Engineer: The target is a DUF2390 domain-containing protein from uncultured Shewanella sp.: MEKAHTHSLNWLRSHLKPTLWAECDVLYARDPKGYITLQDTYQLNVNLLLLAQWLDNLHIEHQSLILNTAIWSELNSKVKAHDQNALIPYRQHRRASKSRLSASQYQHMLKKELLLERQTQQFILTELDVILQHADNKDINITPIENINRQTADSEQINHSRNADAYLSLFS

The starting nanobody, numbered sequentially along its chain, is: QVQLQESGGGLVQAGGSLRLSCAASGNISDFDFLGWYRQAPGKEREFVAGIEVDDTVYADSVKGRFTISRDNAKNTVYLQMNSLKPEDTAVYYCAAFDEDEIEIYWGQGTQVTVSS

Computed backbone of the complex, before any changes:
């Protein structure tokens, strides 16, 4: 049990590379309006939801790794604080400027906003790695793949069967 | 590294005016965007006004009442605030955005309190 958790955590930490965001782009492209609607309705972070879904698609030795809600809450709080000083102020400025700018000037601002988005994406991976460095066995669940699609009524309120559900639970 | 220092905050009655200043340690002509943001108690920081070269932009809530300007010789950005309302009560922050370094520099903030 202890060695299995350590192996899975080390494996995950070794896979927190910027290239994972390309896989997240594939997920996003399946329903861009859906992610934007969730962001606007709940003020959630789309990159964090995509990361949670990415984790749910990972299979480590026929098992799925589920991070508890405390990890998602800590990560969400850190990312929100980070974006309050960079991406969010710039996005507010861009949106306020739309009616005064030419199409090409507006596209220039969108390109700069993308660079800030990439900084947020890097911050997410760095902070998750730090959190996982200090994680212990109670902070993660390792579930065989064949059990992911089954619902256990009494334990599901405490431990979610998917990372996406754990993240989304922060906004109920 | 650029340092920004705000001044000019204080207590004012509704309908009054204040002028905020933001002095920069570096050349403000080097920044793509200079702006003012504010944060009221229990609320998130919000955009107030911005200036790019000579183009200005304002949040809807302050349009017509606030004017952003700059003086490159003095390395200073200003926010003239007229017809102040209690809803304008907040800490006001100066910001400078350097697109080449992809950095936003922030001042420490100055308190504006508008009494009814």

Analyst: The structures here are computed, so every effect on binding is a prediction rather than a measurement.

Engineer: What does E99N do in the binder's CDR3?

Analyst: It is predicted to weaken binding, so the start remains the reference. Glutamate hydrogen-bonds to target Y90 and H108 and rests against K112, whereas asparagine has only a backbone hydrogen bond to K112. Losing the negative charge beside that lysine is a plausible cost.

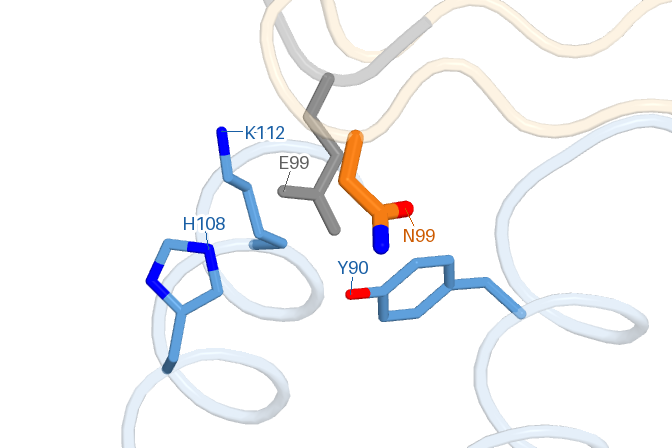
Binder E99N, with the old side chain gray and the new one orange, beside target Y90, H108 and K112 in blue. In every panel, a dashed line is a polar contact in that particular model; the text counts only contacts that most of the models share.

Engineer: How about F33Y in CDR1 with T56S in CDR2?

Analyst: Computed binding is about level, and neither is kept. Either ring at 33 lies against target H93, with no new bond from tyrosine's hydroxyl. Threonine and serine both merely graze target R100.

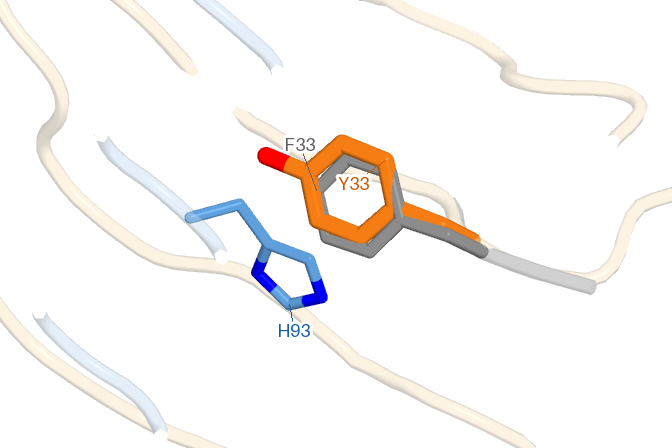
Binder F33Y with target H93.

Engineer: And I102Y with I104T, both in CDR3?

Analyst: The pair ranks alongside the reference, which stays. Tyrosine keeps target L116 but trades Q119 for L115, while threonine keeps target A86 and hydrogen-bonds to the N85 backbone. Binder R45 and E99 also exchange polar contacts, so gains and losses may cancel.

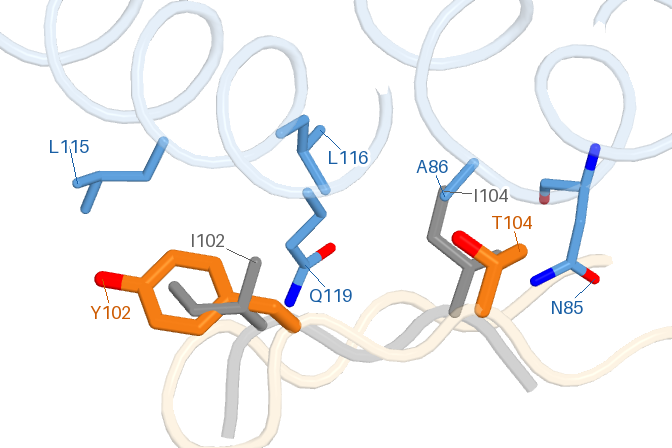
Binder I102Y and I104T with target N85, A86, L115, L116 and Q119.

Engineer: What happens with V57S in CDR2?

Analyst: Computed binding goes up, making this the reference. Valine touches target A96 and R100; serine sits against A96 and S97 and hydrogen-bonds to H93 and S97. Elsewhere, binder D32 gains a salt bridge to target K112, and binder E52 replaces E99 in bonding to target Y90. A smaller side chain without valine's branch probably fits this helix more easily.

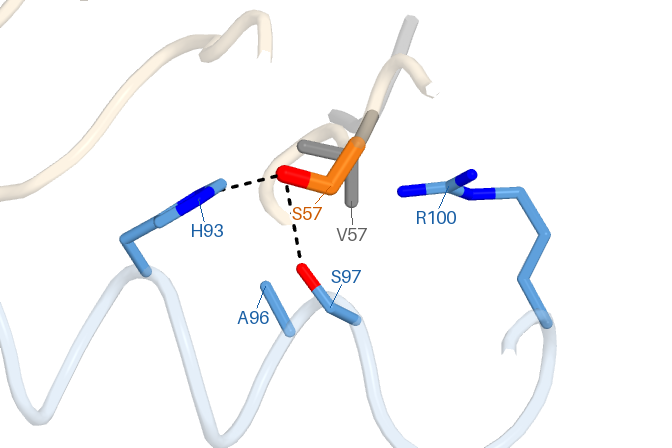
Binder V57S with target H93, A96, S97 and R100.

Engineer: The next round pairs Y58L in CDR2 with F97M in CDR3.

Analyst: That is expected to hurt, and both are dropped. Position 58 hardly reaches target A96 either way. Methionine at 97 keeps target L116 but exchanges K112 for Y90, and binder R45 loses its hydrogen bond to target N85. A flat ring may fill this spot better than a flexible chain, though the mutations aren't separated.

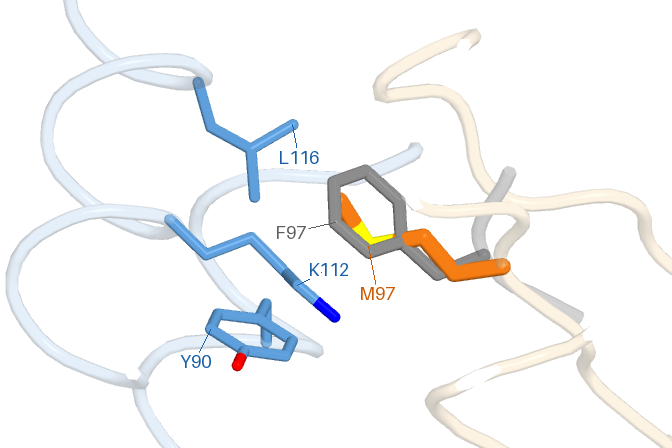
Binder F97M with target Y90, K112 and L116.

Engineer: What about D55V in CDR2 with E99D in CDR3?

Analyst: This ranks higher and becomes the reference. Valine gives up a hydrogen bond to target Q105 but offers L101 a nonpolar neighbor. Aspartate at 99 preserves the salt bridge to target K112 on a shorter arm. Removing a charge beside leucine could be the benefit, but neither mutation can take sole credit.

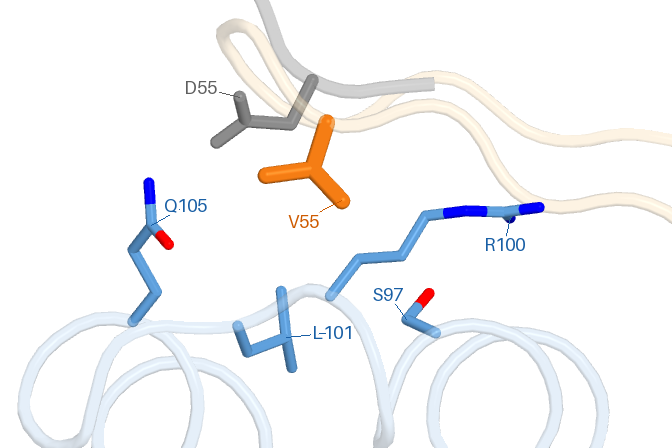
Binder D55V with target S97, R100, L101 and Q105.

Engineer: And T56I alone, in CDR2?

Analyst: Little change is predicted, so threonine stays. The backbone hydrogen bond to target R100 disappears, while binder S57 regains a bond to target S97 that it lost in the previous round. Isoleucine seems to find little to bury itself against.

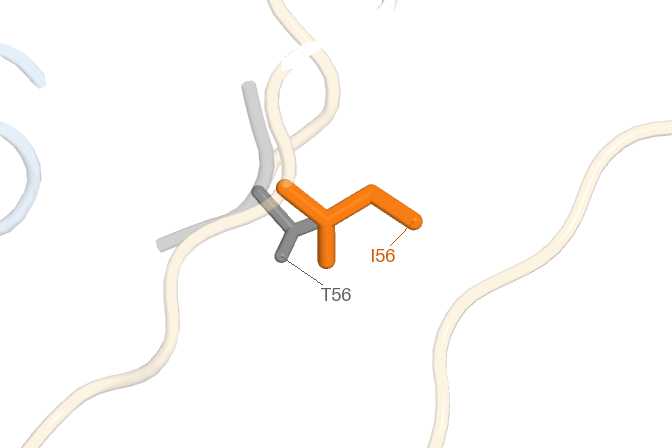
Binder T56I, with no target residue near enough to draw.

Engineer: How do F33L in CDR1 and I102P in CDR3 fare?

Analyst: They are computed to be unfavorable and are discarded. Proline retains target L115, L116 and Q119, and leucine adds target M109 to Y90 and H93, so the local contacts don't explain it. Binder E52 does lose its hold on target Y90, which may contribute.

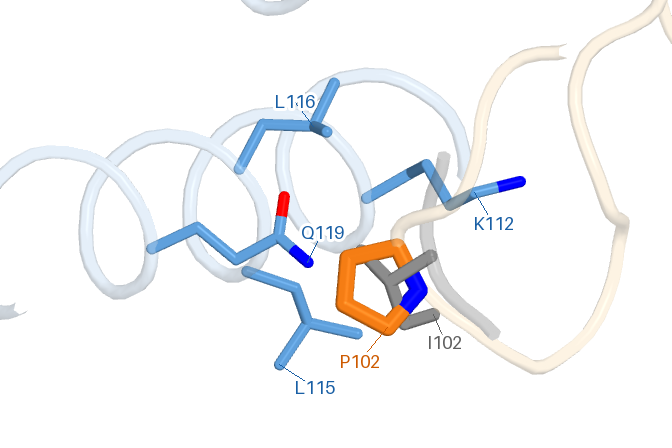
Binder I102P with target K112, L115, L116 and Q119.

Engineer: What of G50A and E52W, both in CDR2?

Analyst: The ranking hardly moves, and the reference holds. Alanine's methyl meets target H93. Tryptophan sacrifices glutamate's hydrogen bonds to target Y90 and H93 and its salt bridge to K112, spreading instead over L101, Q105, H108 and M109. The added packing may just repay the lost polar bonds.

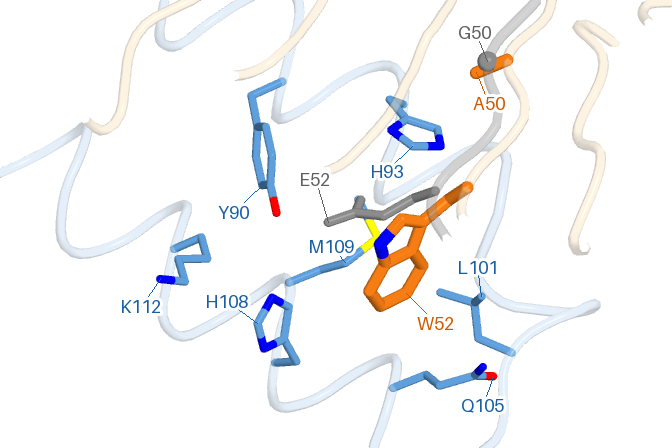
Binder E52W and G50A with target Y90, H93, L101, Q105, H108, M109 and K112.

Engineer: Then G50H in CDR2 with F97Q in CDR3?

Analyst: Computed binding goes down sharply, and neither is kept. The nanobody can't be placed reliably, so there are no new contacts to interpret. Histidine might crowd target H93, and glutamine removes the ring that lies against target Y90, K112 and L116, but both explanations are conjecture.

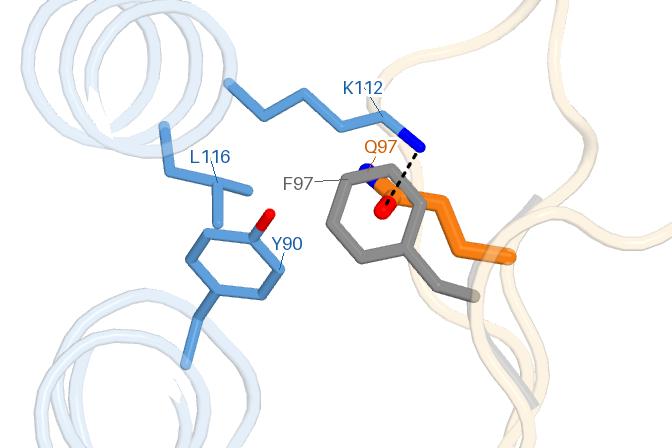
Binder F97Q with target Y90, K112 and L116.

Engineer: What comes of E52Q in CDR2 with I104M in CDR3?

Analyst: Together they are predicted to strengthen binding, giving a new reference. Glutamine leaves glutamate's polar bonds behind and rests on target L101 and M109. Methionine extends beyond target A86 to P89 and Y90. Binder D99 trades its salt bridge for hydrogen bonds to target H108 and, through backbone, K112. Broader nonpolar contact is a likely reason, though each mutation's share is unknown.

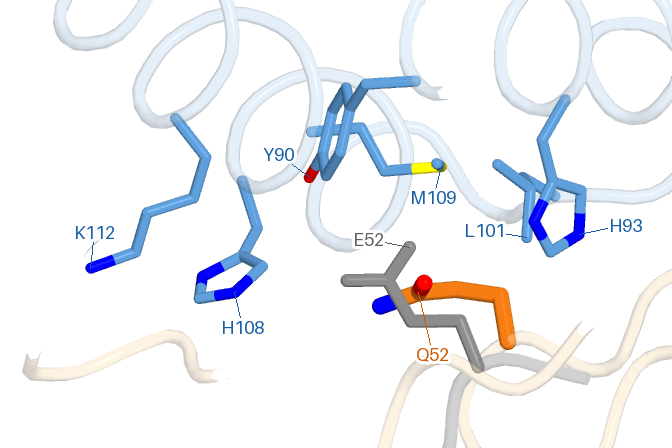
Binder E52Q with target Y90, H93, L101, H108, M109 and K112.

Engineer: How about G50L and I51S in CDR2?

Analyst: They rank far lower, so both are dropped. Leucine presses on target H93, and serine makes no lasting contact. Binder framework residue F47 loses both target H93 and its backbone hydrogen bond to Q92. Bulk at 50 may push F47 away, or losing isoleucine may unsettle the nanobody's own core.

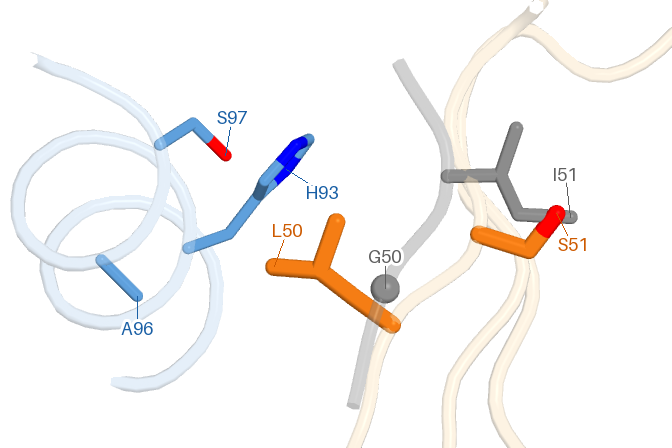
Binder G50L and I51S with target H93, A96 and S97.

Engineer: And I51M in CDR2 with E101Y in CDR3?

Analyst: The pair is computed to be neutral and isn't carried forward. The original residues only brush target H93 and Q119, respectively, and neither replacement engages the target consistently.

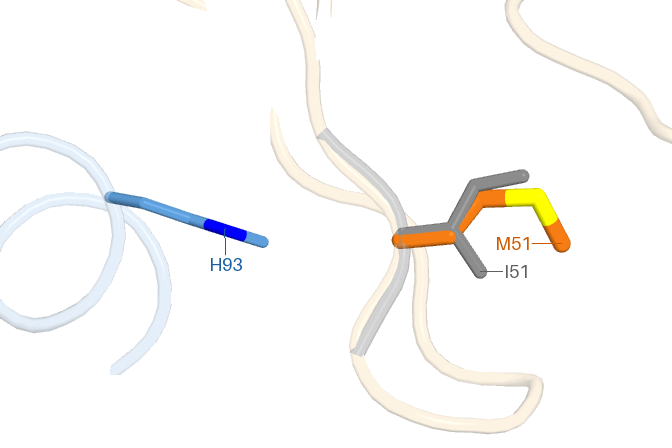
Binder I51M with target H93.

Engineer: What about S29E in CDR1 with S57A in CDR2?

Analyst: Predicted binding holds steady, as does the reference. Position 29 stays off the interface, and alanine meets target A96 and S97 just as serine does. In this background, serine's hydroxyl appears dispensable.

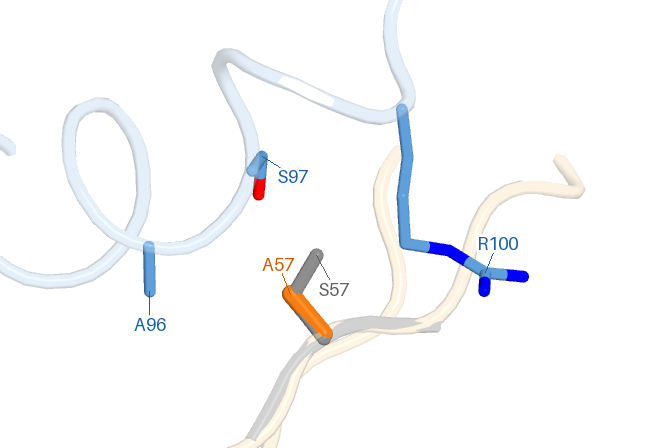
Binder S57A with target A96, S97 and R100.

Engineer: Suppose F33S in CDR1 comes with S57D in CDR2.

Analyst: That ranks about even, so neither is adopted. Serine replaces the ring's packing against target Y90, H93 and M109 with a hydrogen bond to H93. Aspartate adds a hydrogen bond to target S97 and a salt bridge to R100, perhaps offsetting the missing ring.

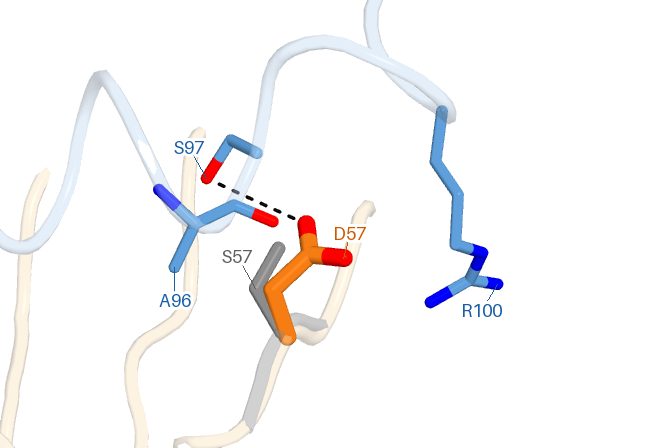
Binder S57D with target A96, S97 and R100.

Engineer: And F33Y in CDR1, this time with T56V in CDR2?

Analyst: No real shift in binding is expected, and the reference stays. Yet tyrosine now meets target A29 and P32 instead of Y90, H93 and M109, and valine loses the backbone hydrogen bond to target R100. This suggests a different modeled pose, and the contacts don't explain the tie.

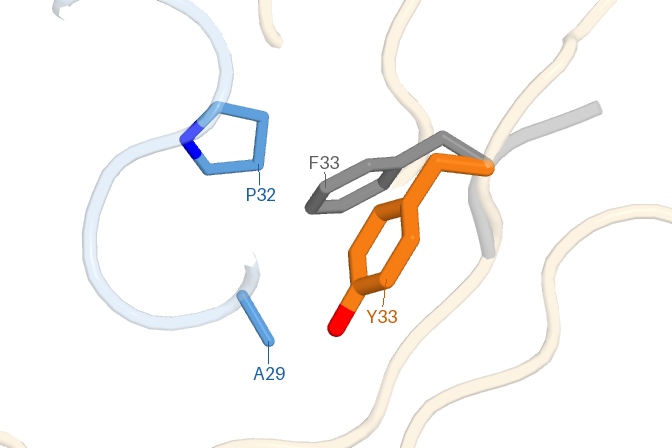
Binder F33Y with target A29 and P32, the old binder overlaid on the new pose.

Engineer: What do F97I and D99N do in CDR3?

Analyst: They are expected to hurt and are set aside. Isoleucine keeps target Y90 and K112 but no longer reaches L116. Asparagine loses the hydrogen bond to target H108 and the packing against K112, retaining only the backbone bond. Either could be responsible, in line with earlier losses of the ring or the acid.

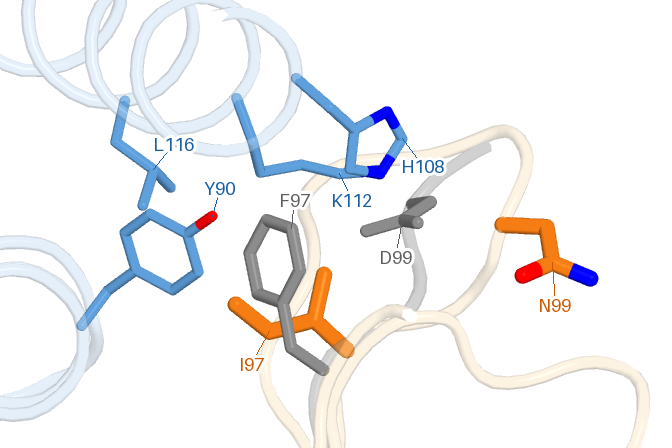
Binder F97I and D99N with target Y90, H108, K112 and L116.

Engineer: How about Y58V in CDR2 with I102V in CDR3?

Analyst: Computed binding is essentially unchanged, so neither is kept. Position 58 loses only a marginal touch on target A96. Valine at 102 preserves contact with target L115 and L116 and the backbone hydrogen bond to Q119, so the smaller hydrophobe seems sufficient.

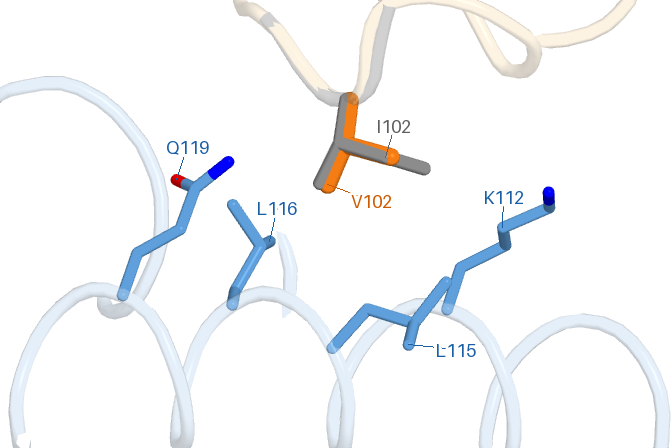
Binder I102V with target K112, L115, L116 and Q119.

Engineer: Which design ranks highest overall?

Analyst: The one carrying E52Q, D55V, V57S, E99D and I104M, which ranks far above the start and has a confidently predicted interface: QVQLQESGGGLVQAGGSLRLSCAASGNISDFDFLGWYRQAPGKEREFVAGIQVDVTSYADSVKGRFTISRDNAKNTVYLQMNSLKPEDTAVYYCAAFDDDEIEMYWGQGTQVTVSS

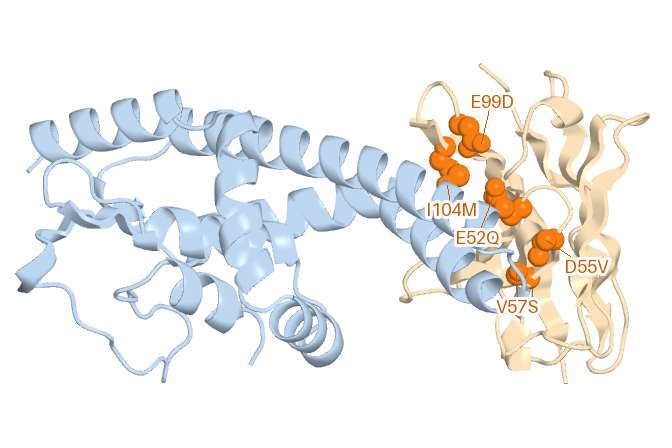
The final complex, with the target pale blue, the binder pale orange and side chains that differ from the start as orange spheres.

Engineer: So what does this target want from a binder?

Analyst: The predictions favor nonpolar packing along its helices, supported by polar contacts. The binder's framework supplies aromatic Y37, F47 and W106 around target P89, Q92 and H93, acidic E44 opposite target K80, and R45 bonded to the target's Q84 backbone, though no round varies these.

In CDR3, they favor phenylalanine at 97 against target Y90, K112 and L116, an acid at 99 near target H108 and K112, a hydrophobe such as isoleucine or valine at 102 by target L115 and L116, and methionine at 104 reaching target P89. In CDR2, they favor serine over valine at 57, with alanine or aspartate apparently tolerated, and uncharged Q52 and V55 beside target L101. The gains at binder positions 52, 55, 99 and 104 all come from paired mutations. Binder F33 covers target H93 but isn't clearly essential, and changes at binder 29, 56, 58 and 101 show no predicted benefit.

The predictions argue against neutralizing binder position 99 and, on evidence from paired mutations only, against removing the ring at 97, putting anything as bulky as leucine or histidine at 50, or combining F33L with I102P.